Designing a nanobody against a Sphingomonas RelE/ParE family toxin

A lone tryptophan marks one edge of the binding site on this type II toxin-antitoxin system toxin, near a helix that mixes acidic and hydrophobic side chains. All structures and binding effects here come from computer prediction, not from experiments.

Target sequence: MAQLEDIYDYTFRRWGVKQADTYSDSLLDAIERIAARQVPWRAVAADIGVDGYFCRSGAHFIYWRVSDGTVRVVAILHQQMHQLDRVRQAFADEP

Starting nanobody: EVQLQASGGGLVQAGGSLRLSCAASGSVLRRNIMAWYRQSPGKERELVAKSLEGFRRYADSVKGRFTISNDAAKNTVDLQMNSLKPEDTAVYYCNAILLTVPRGGGPPEQVWGQGTQVTVSS

In silico complex, binder last:
């Protein structure tokens, strides 16, 4: 999960290890809540042409699809970077 | 269904190393949150390390000394423990939080392995 590593590194360089740990743990907690259906599952817009969902966690949007009944996170994009092209590319790159 | 088997514990002198392994059935390692916990006598179980698809998180008390990793060939999640201290003495448990979407809601399924004893002598 390269996006999680990038988010950790950025947060660490900007605010230090405590904030990087706390924020990264919050993203993992959000993924757990997504799988438990404890957050709203918002469908990615149909005009993007992907079968996926998203929600907000902090300053990021988490995008996922369901494969064989299992949540697969395809991207974690900063709120300033969640554009149609980036979302489309993330779902295309996910194997 | 999903089963986890922890192994690799033992007695080691302070400063030594051990490698714990958690064997999993199926493809559970690839898509789920894998973790190691430990429990010392008289204390609550505490997180040691957690991973999701290569992203890793560690308790402060083990940073720089322990490394969690996946071994795809053996289908295991391993915990390499270096520079062991008597305070690391505990029963170590592996855990998976399954990202399978439960029908009808509810918390994610958790699977626990049997514990493996690690004893660090001074």
């Amino acid at each position: 999960m390269a996006q999680l590593e990038d988010i950790y590194d950025y947060t660490f360089r900007r605010w230090g290890v405590k904030q990087a740990d706390t924020y990264s743990d919050s993203l993992l907690d959000a993924i757990e809540r997504i799988a438990a259906r404890q957050v709203p599952w918002r469908a990615v817009a149909a005009d993007i042409g992907v079968d996926g969902y998203f929600c907000r966690s902090g300053a990021h949007f988490i995008y996922w699809r369901v494969s064989d009944g299992t949540v697969r996170v395809v991207a974690i994009l900063h709120q300033q970077m969640h554009q149609l092209d980036r979302v489309r590319q993330a779902f295309a790159d996910e194997p | 269904e999903v089963q986890l088997q922890a192994s690799g514990g033992g007695l080691v002198q302070a400063g030594g190393s051990l490698r714990l392994s958690c064997a999993a059935s199926g493809s559970v390692l690839r898509r789920n949150i894998m973790a190691w916990y430990r429990q010392s006598p008289g204390k609550e179980r505490e997180l040691v390390a957690k991973s999701l698809e290569g992203f890793r998180r560690y308790a402060d008390s083990v940073k720089g000394r322990f490394t969690i990793s996946n071994d795809a060939a053996k289908n295991t999640v391993d915990l390499q423990m270096n520079s062991l201290k008597p305070e690391d003495t505990a029963v170590y448990y592996c855990n998976a939080i399954l990202l399978t979407v439960p029908r009808g809601g509810g918390p994610p399924e958790q699977v626990w392995g049997q514990g493996t004893q690690v004893t660090v002598s001074s």

Residues are numbered sequentially along each chain, without an antibody numbering scheme. Each round mutates the reference, the best design so far, and is compared with it.

Round 1. What does P102N do to binding? Result: it strengthens predicted binding. In the nanobody's CDR3, P102 only grazes target A35, whereas N102 forms a backbone-to-backbone hydrogen bond with A35 and rests against target A36. Nanobody V101 also gains contact with target V66. Proline lacks a backbone NH and restricts the chain, so replacing it probably lets the loop settle onto the helix end. This design becomes the reference.

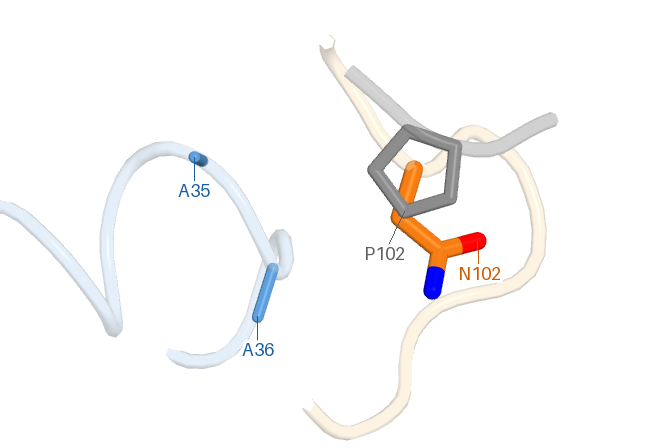
P102N near target A35 and A36, with the old side chain gray, the new one orange and target residues blue. The close-ups each come from a single predicted structure, whose polar contacts are dashed; only those that persist from model to model count as bonds in the text.

Round 2. Does K50R+G54S favour binding or disfavour it? Result: the prediction strongly disfavours it. Both positions lie in CDR2, where the reference's K50 lightly touches target L28 and E32, and G54 brushes target E5. The variant has no reliable pose, so its contacts are unknown. Serine may disturb a turn that needs glycine, but this round cannot separate the mutations. Neither is kept.

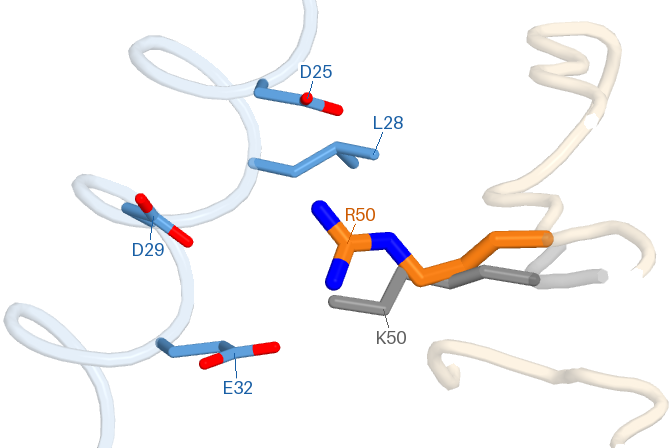
K50R with target D25, L28, D29 and E32.

Round 3. Which bin takes K50R alone: stronger binder, weaker binder or no change? Result: a weaker binder, as modelled. R50 forms salt bridges with target D25, D29 and E32 and lies against L28, far more than lysine does. However, nanobody R57 loses its salt bridges with target D21 and D25, and nanobody F55 loses target E5. The arginines may compete for the same acidic patch. The milder loss suggests that G54S adds harm in round 2. The reference stands.

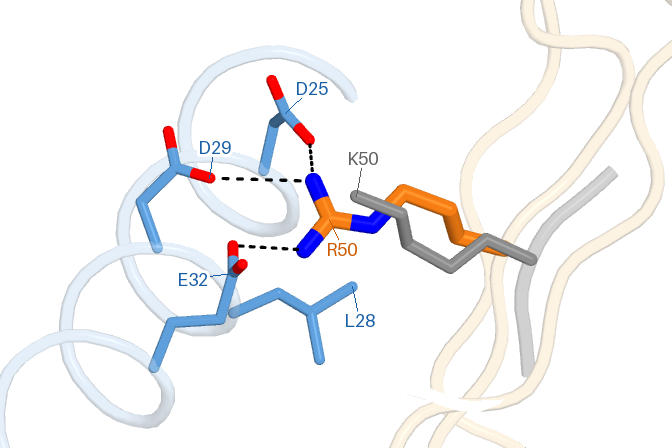
K50R beside target D25, L28, D29 and E32.

Round 4. Good or bad for binding: K50R+R57L? Result: good, by prediction. R50 makes the same salt bridges as in round 3. Nearby in CDR2, L57 trades arginine's salt bridges with target D21 and D25 for packing against Y8, S24 and D25. Nanobody I33 gains target L28, while nanobody L52 loses target I31. R57L therefore turns the R50 design from a loss into a gain, plausibly by removing a rival charge and adding hydrophobic contact. Both mutations enter the reference.

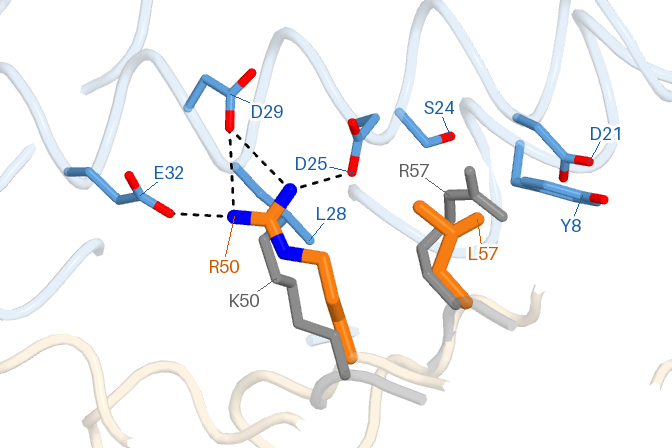
K50R+R57L with target Y8, D21, S24, D25, L28, D29 and E32.

Round 5. What does L52K+I97T do to binding? Result: it sharply weakens computed binding. In the reference, L52 in CDR2 sits on target L28, and I97 in CDR3 leans on target E32. Both mutations make a hydrophobic contact more polar, and no dependable pose emerges. Either could be responsible, and both are dropped.

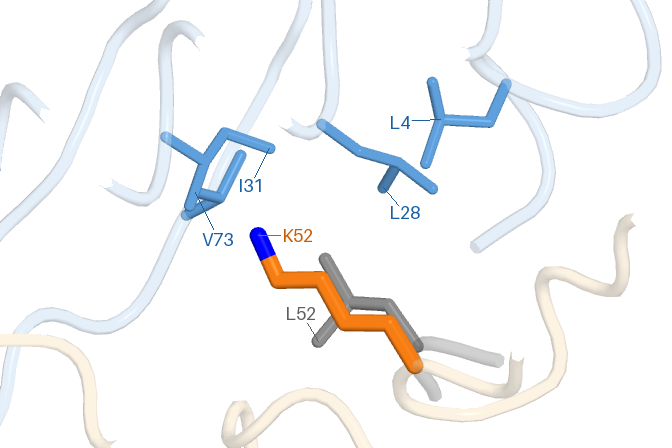
L52K overlaid on the reference pose, with target L4, L28, I31 and V73.

Round 6. Does L52I favour binding or disfavour it? Result: the model heavily disfavours it. Leucine packs against target L28, but the isoleucine variant cannot be placed with confidence. The two side chains match in size and are both hydrophobic, so shape is the likely issue: isoleucine branches closer to the backbone. L52 stays.

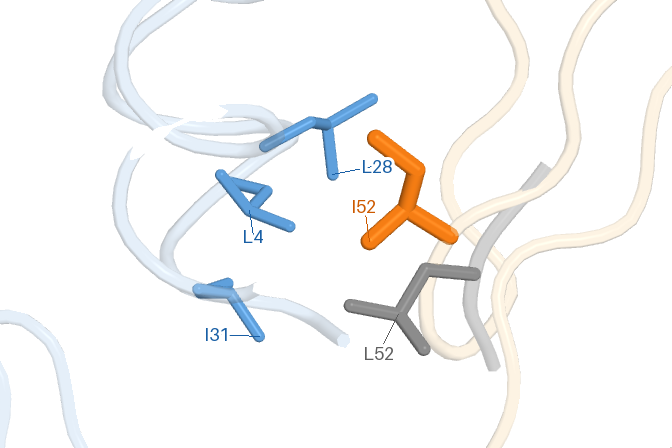
L52I overlaid on the reference pose, near target L4, L28 and I31.

Round 7. Is I33A+I97N a stronger binder, a weaker binder or no change? Result: a much weaker predicted binder. I33 in CDR1 covers target L28 and E32, and I97 also covers E32. Shrinking one and making the other polar probably strips packing from the middle of the helix, and the pose becomes uncertain. Their separate effects are unknown, and the reference is unchanged.

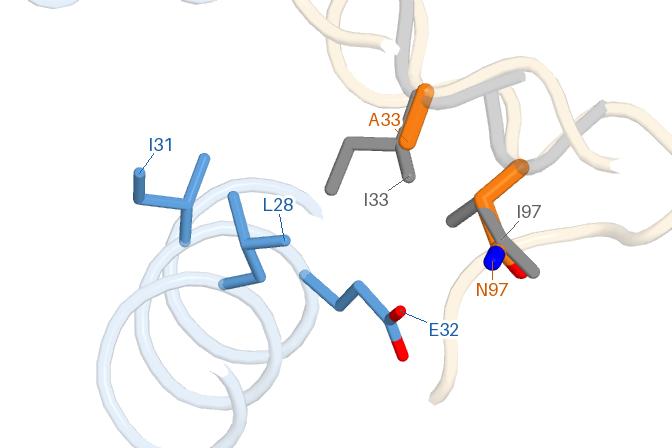
I33A+I97N overlaid on the reference pose, with target L28, I31 and E32.

Round 8. Good or bad for binding: L52K alone? Result: very bad, according to the model. With lysine replacing the leucine that touches target L28, no convincing pose remains. This mutation is enough to account for round 5. Burying a charge here is probably costly, although round 6 shows that hydrophobicity alone does not suffice. It is discarded.

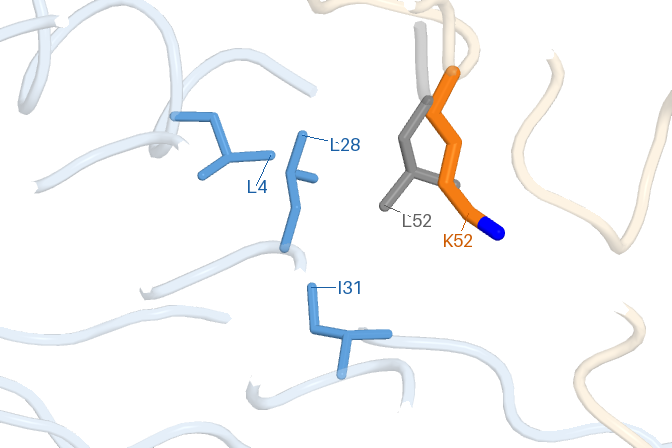
L52K overlaid on the reference pose, beside target L4, L28 and I31.

Round 9. What does F55A+G105P do to binding? Result: it greatly weakens expected binding. F55 in CDR2 spans target L4, E5, Y8, S24 and L28, while G105 in CDR3 just skims target A36. The variant finds no trustworthy pose. Losing the broad aromatic contact is a plausible cause, but proline may also distort CDR3, and neither mutation is tested alone. The reference holds.

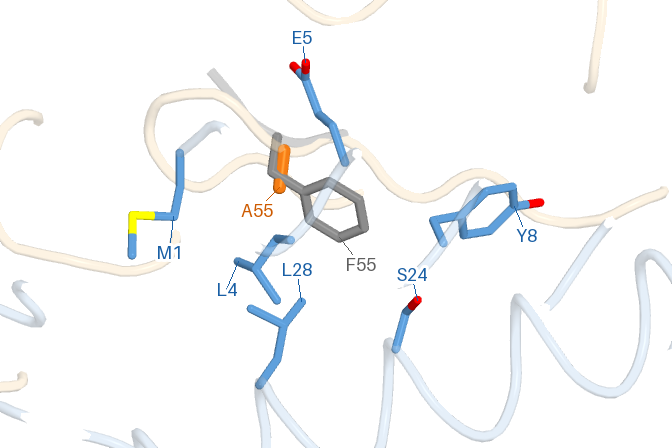
F55A overlaid on the reference pose, with target M1, L4, E5, Y8, S24 and L28.

Round 10. Does R50N+T100H favour binding or disfavour it? Result: it is strongly disfavoured in the prediction. R50 pairs with target D25, D29 and E32, whereas T100 in CDR3 has only glancing contact with target A35, G69 and T70. The variant's placement is unresolved. Short, neutral asparagine cannot replace the salt bridges, though the bulkier histidine may share the blame. Neither carries forward.

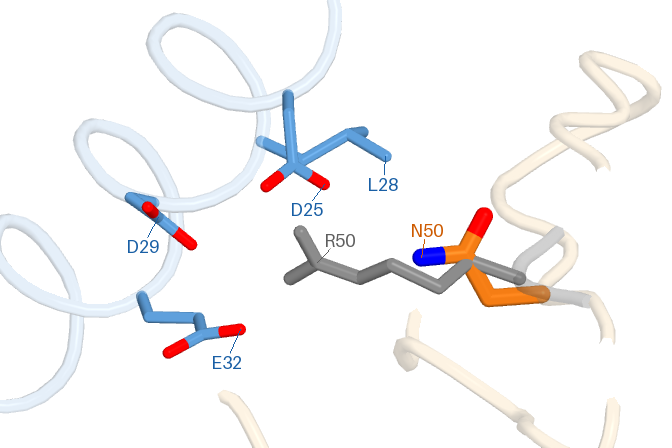
R50N overlaid on the reference pose, with target D25, L28, D29 and E32.

Round 11. Which bin takes L29I+R56A: stronger binder, weaker binder or no change? Result: a stronger binder, as computed. Neither nanobody position, 29 in CDR1 or 56 in CDR2, touches the target consistently before or after. The contacts do not explain the gain, and neither mutation can be credited alone. Both join the reference.

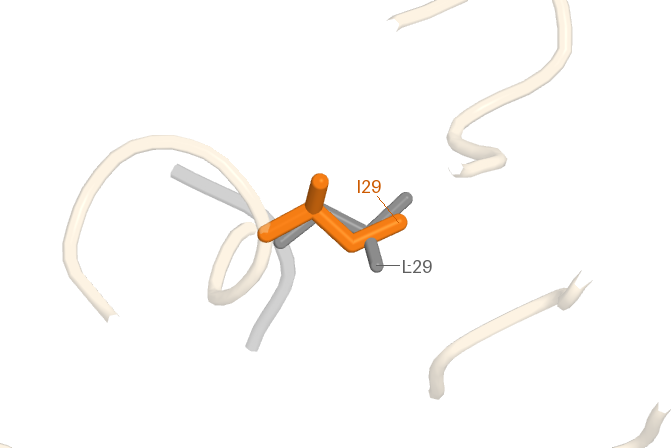
L29I, with no target residue close enough to be drawn.

Round 12. Good or bad for binding: L99A? Result: very bad for predicted binding. L99 in CDR3 nestles against target I31 and A35, and its backbone hydrogen-bonds to that of target V71. The alanine variant has no credible pose. Alanine could still make the backbone bond, so the loss probably reflects the missing hydrophobic bulk. L99 remains.

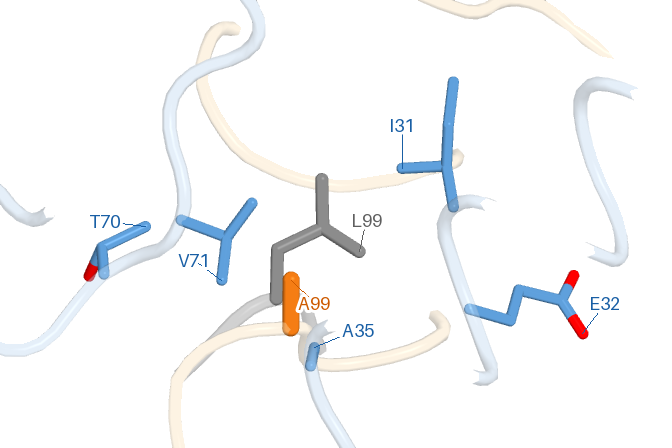
L99A overlaid on the reference pose, with target I31, E32, A35, T70 and V71.

Round 13. What does L52K+I97T do to binding in the updated reference? Result: it severely weakens modelled binding. The mutations again replace the side chains resting on target L28 and E32, and as in round 5 no reliable pose forms. L29I+R56A does not rescue the pair, which is set aside.

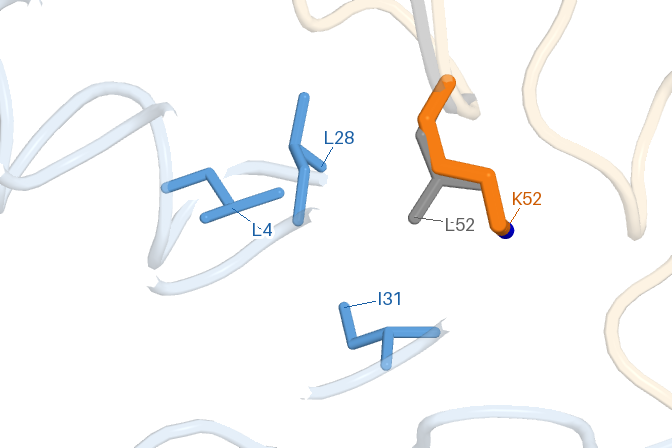
L52K overlaid on the reference pose, near target L4, L28 and I31.

Round 14. Does I97T+R103P favour binding or disfavour it? Result: neither, the prediction suggests. T97 packs against target E32 just as isoleucine does, and position 103 in CDR3 makes no lasting contact as arginine or proline. Threonine shares isoleucine's branching, which may explain why it is tolerated here. This points further to L52K in rounds 5 and 13. The reference is retained.

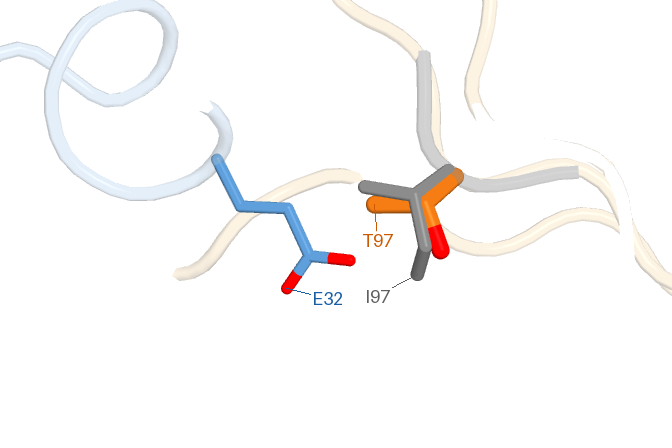
I97T beside target E32.

Round 15. Is R31T a stronger binder, a weaker binder or no change? Result: essentially no change in computed binding. In CDR1, R31 brushes target S67 and T70, and T31 instead brushes target R72. Exchanging such marginal contacts apparently matters little. The mutation is not adopted.

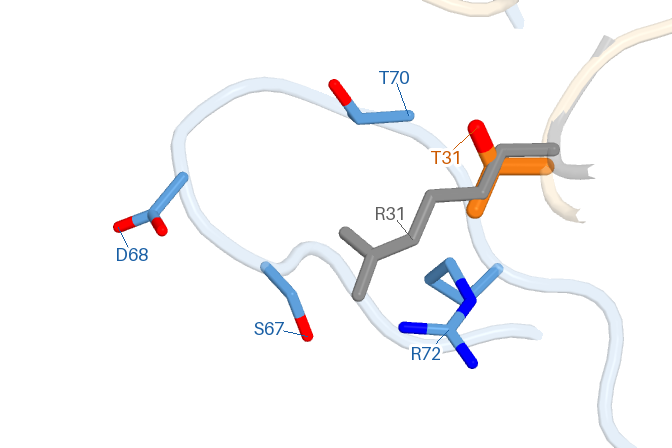
R31T with target S67, D68, T70 and R72.

Round 16. Good or bad for binding: R31T+L52K? Result: very bad, as predicted by the model. R31 lies at the fringe of the site and L52 on target L28, and replacing both leaves the pose undetermined. Since R31T alone is neutral and L52K alone is damaging, lysine is the likely cause. The reference stays.

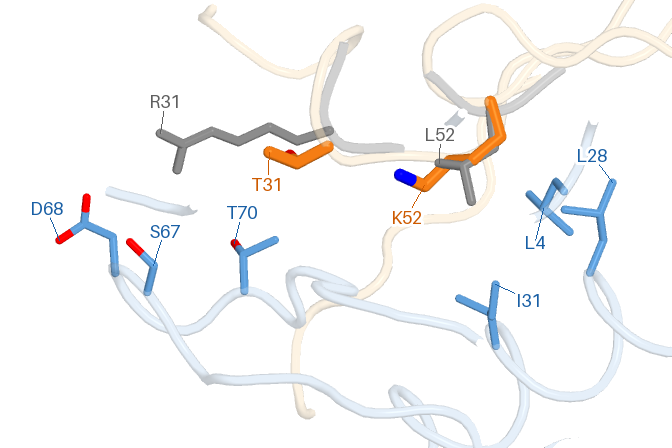
R31T+L52K overlaid on the reference pose, with target L4, L28, I31, S67, D68 and T70.

The best design comes from round 11 and carries L29I+K50R+R56A+R57L+P102N. Its predicted binding is far better than the start's, with moderate confidence in the modelled interface.

Final nanobody: EVQLQASGGGLVQAGGSLRLSCAASGSVIRRNIMAWYRQSPGKERELVARSLEGFALYADSVKGRFTISNDAAKNTVDLQMNSLKPEDTAVYYCNAILLTVNRGGGPPEQVWGQGTQVTVSS

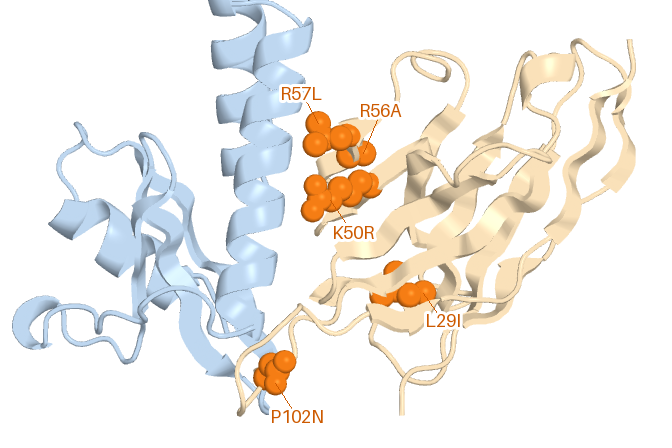
The final complex, with the target pale blue, the nanobody pale orange and side chains that differ from the start as orange spheres.

What does this target want from a binder? The predictions favour hydrophobic cover around target L28, with leucine specifically at nanobody position 52. I33 and the aromatic F55 complete that cover, though each is changed only in a pair. Target D25, D29 and E32 suit arginine at nanobody position 50, provided position 57 offers leucine toward target Y8 rather than another arginine.

In CDR3, the predictions favour L99 against target I31 and A35, and asparagine over proline at 102. The final model also places nanobody V101 against target W41, with CDR3 backbone hydrogen bonds to target A35, G69 and V71. Nanobody positions 31, 97 and 103 appear to tolerate some change. The predictions argue against lysine or isoleucine at 52, alanine at 99, serine at 54 alongside R50, and arginines at both 50 and 57.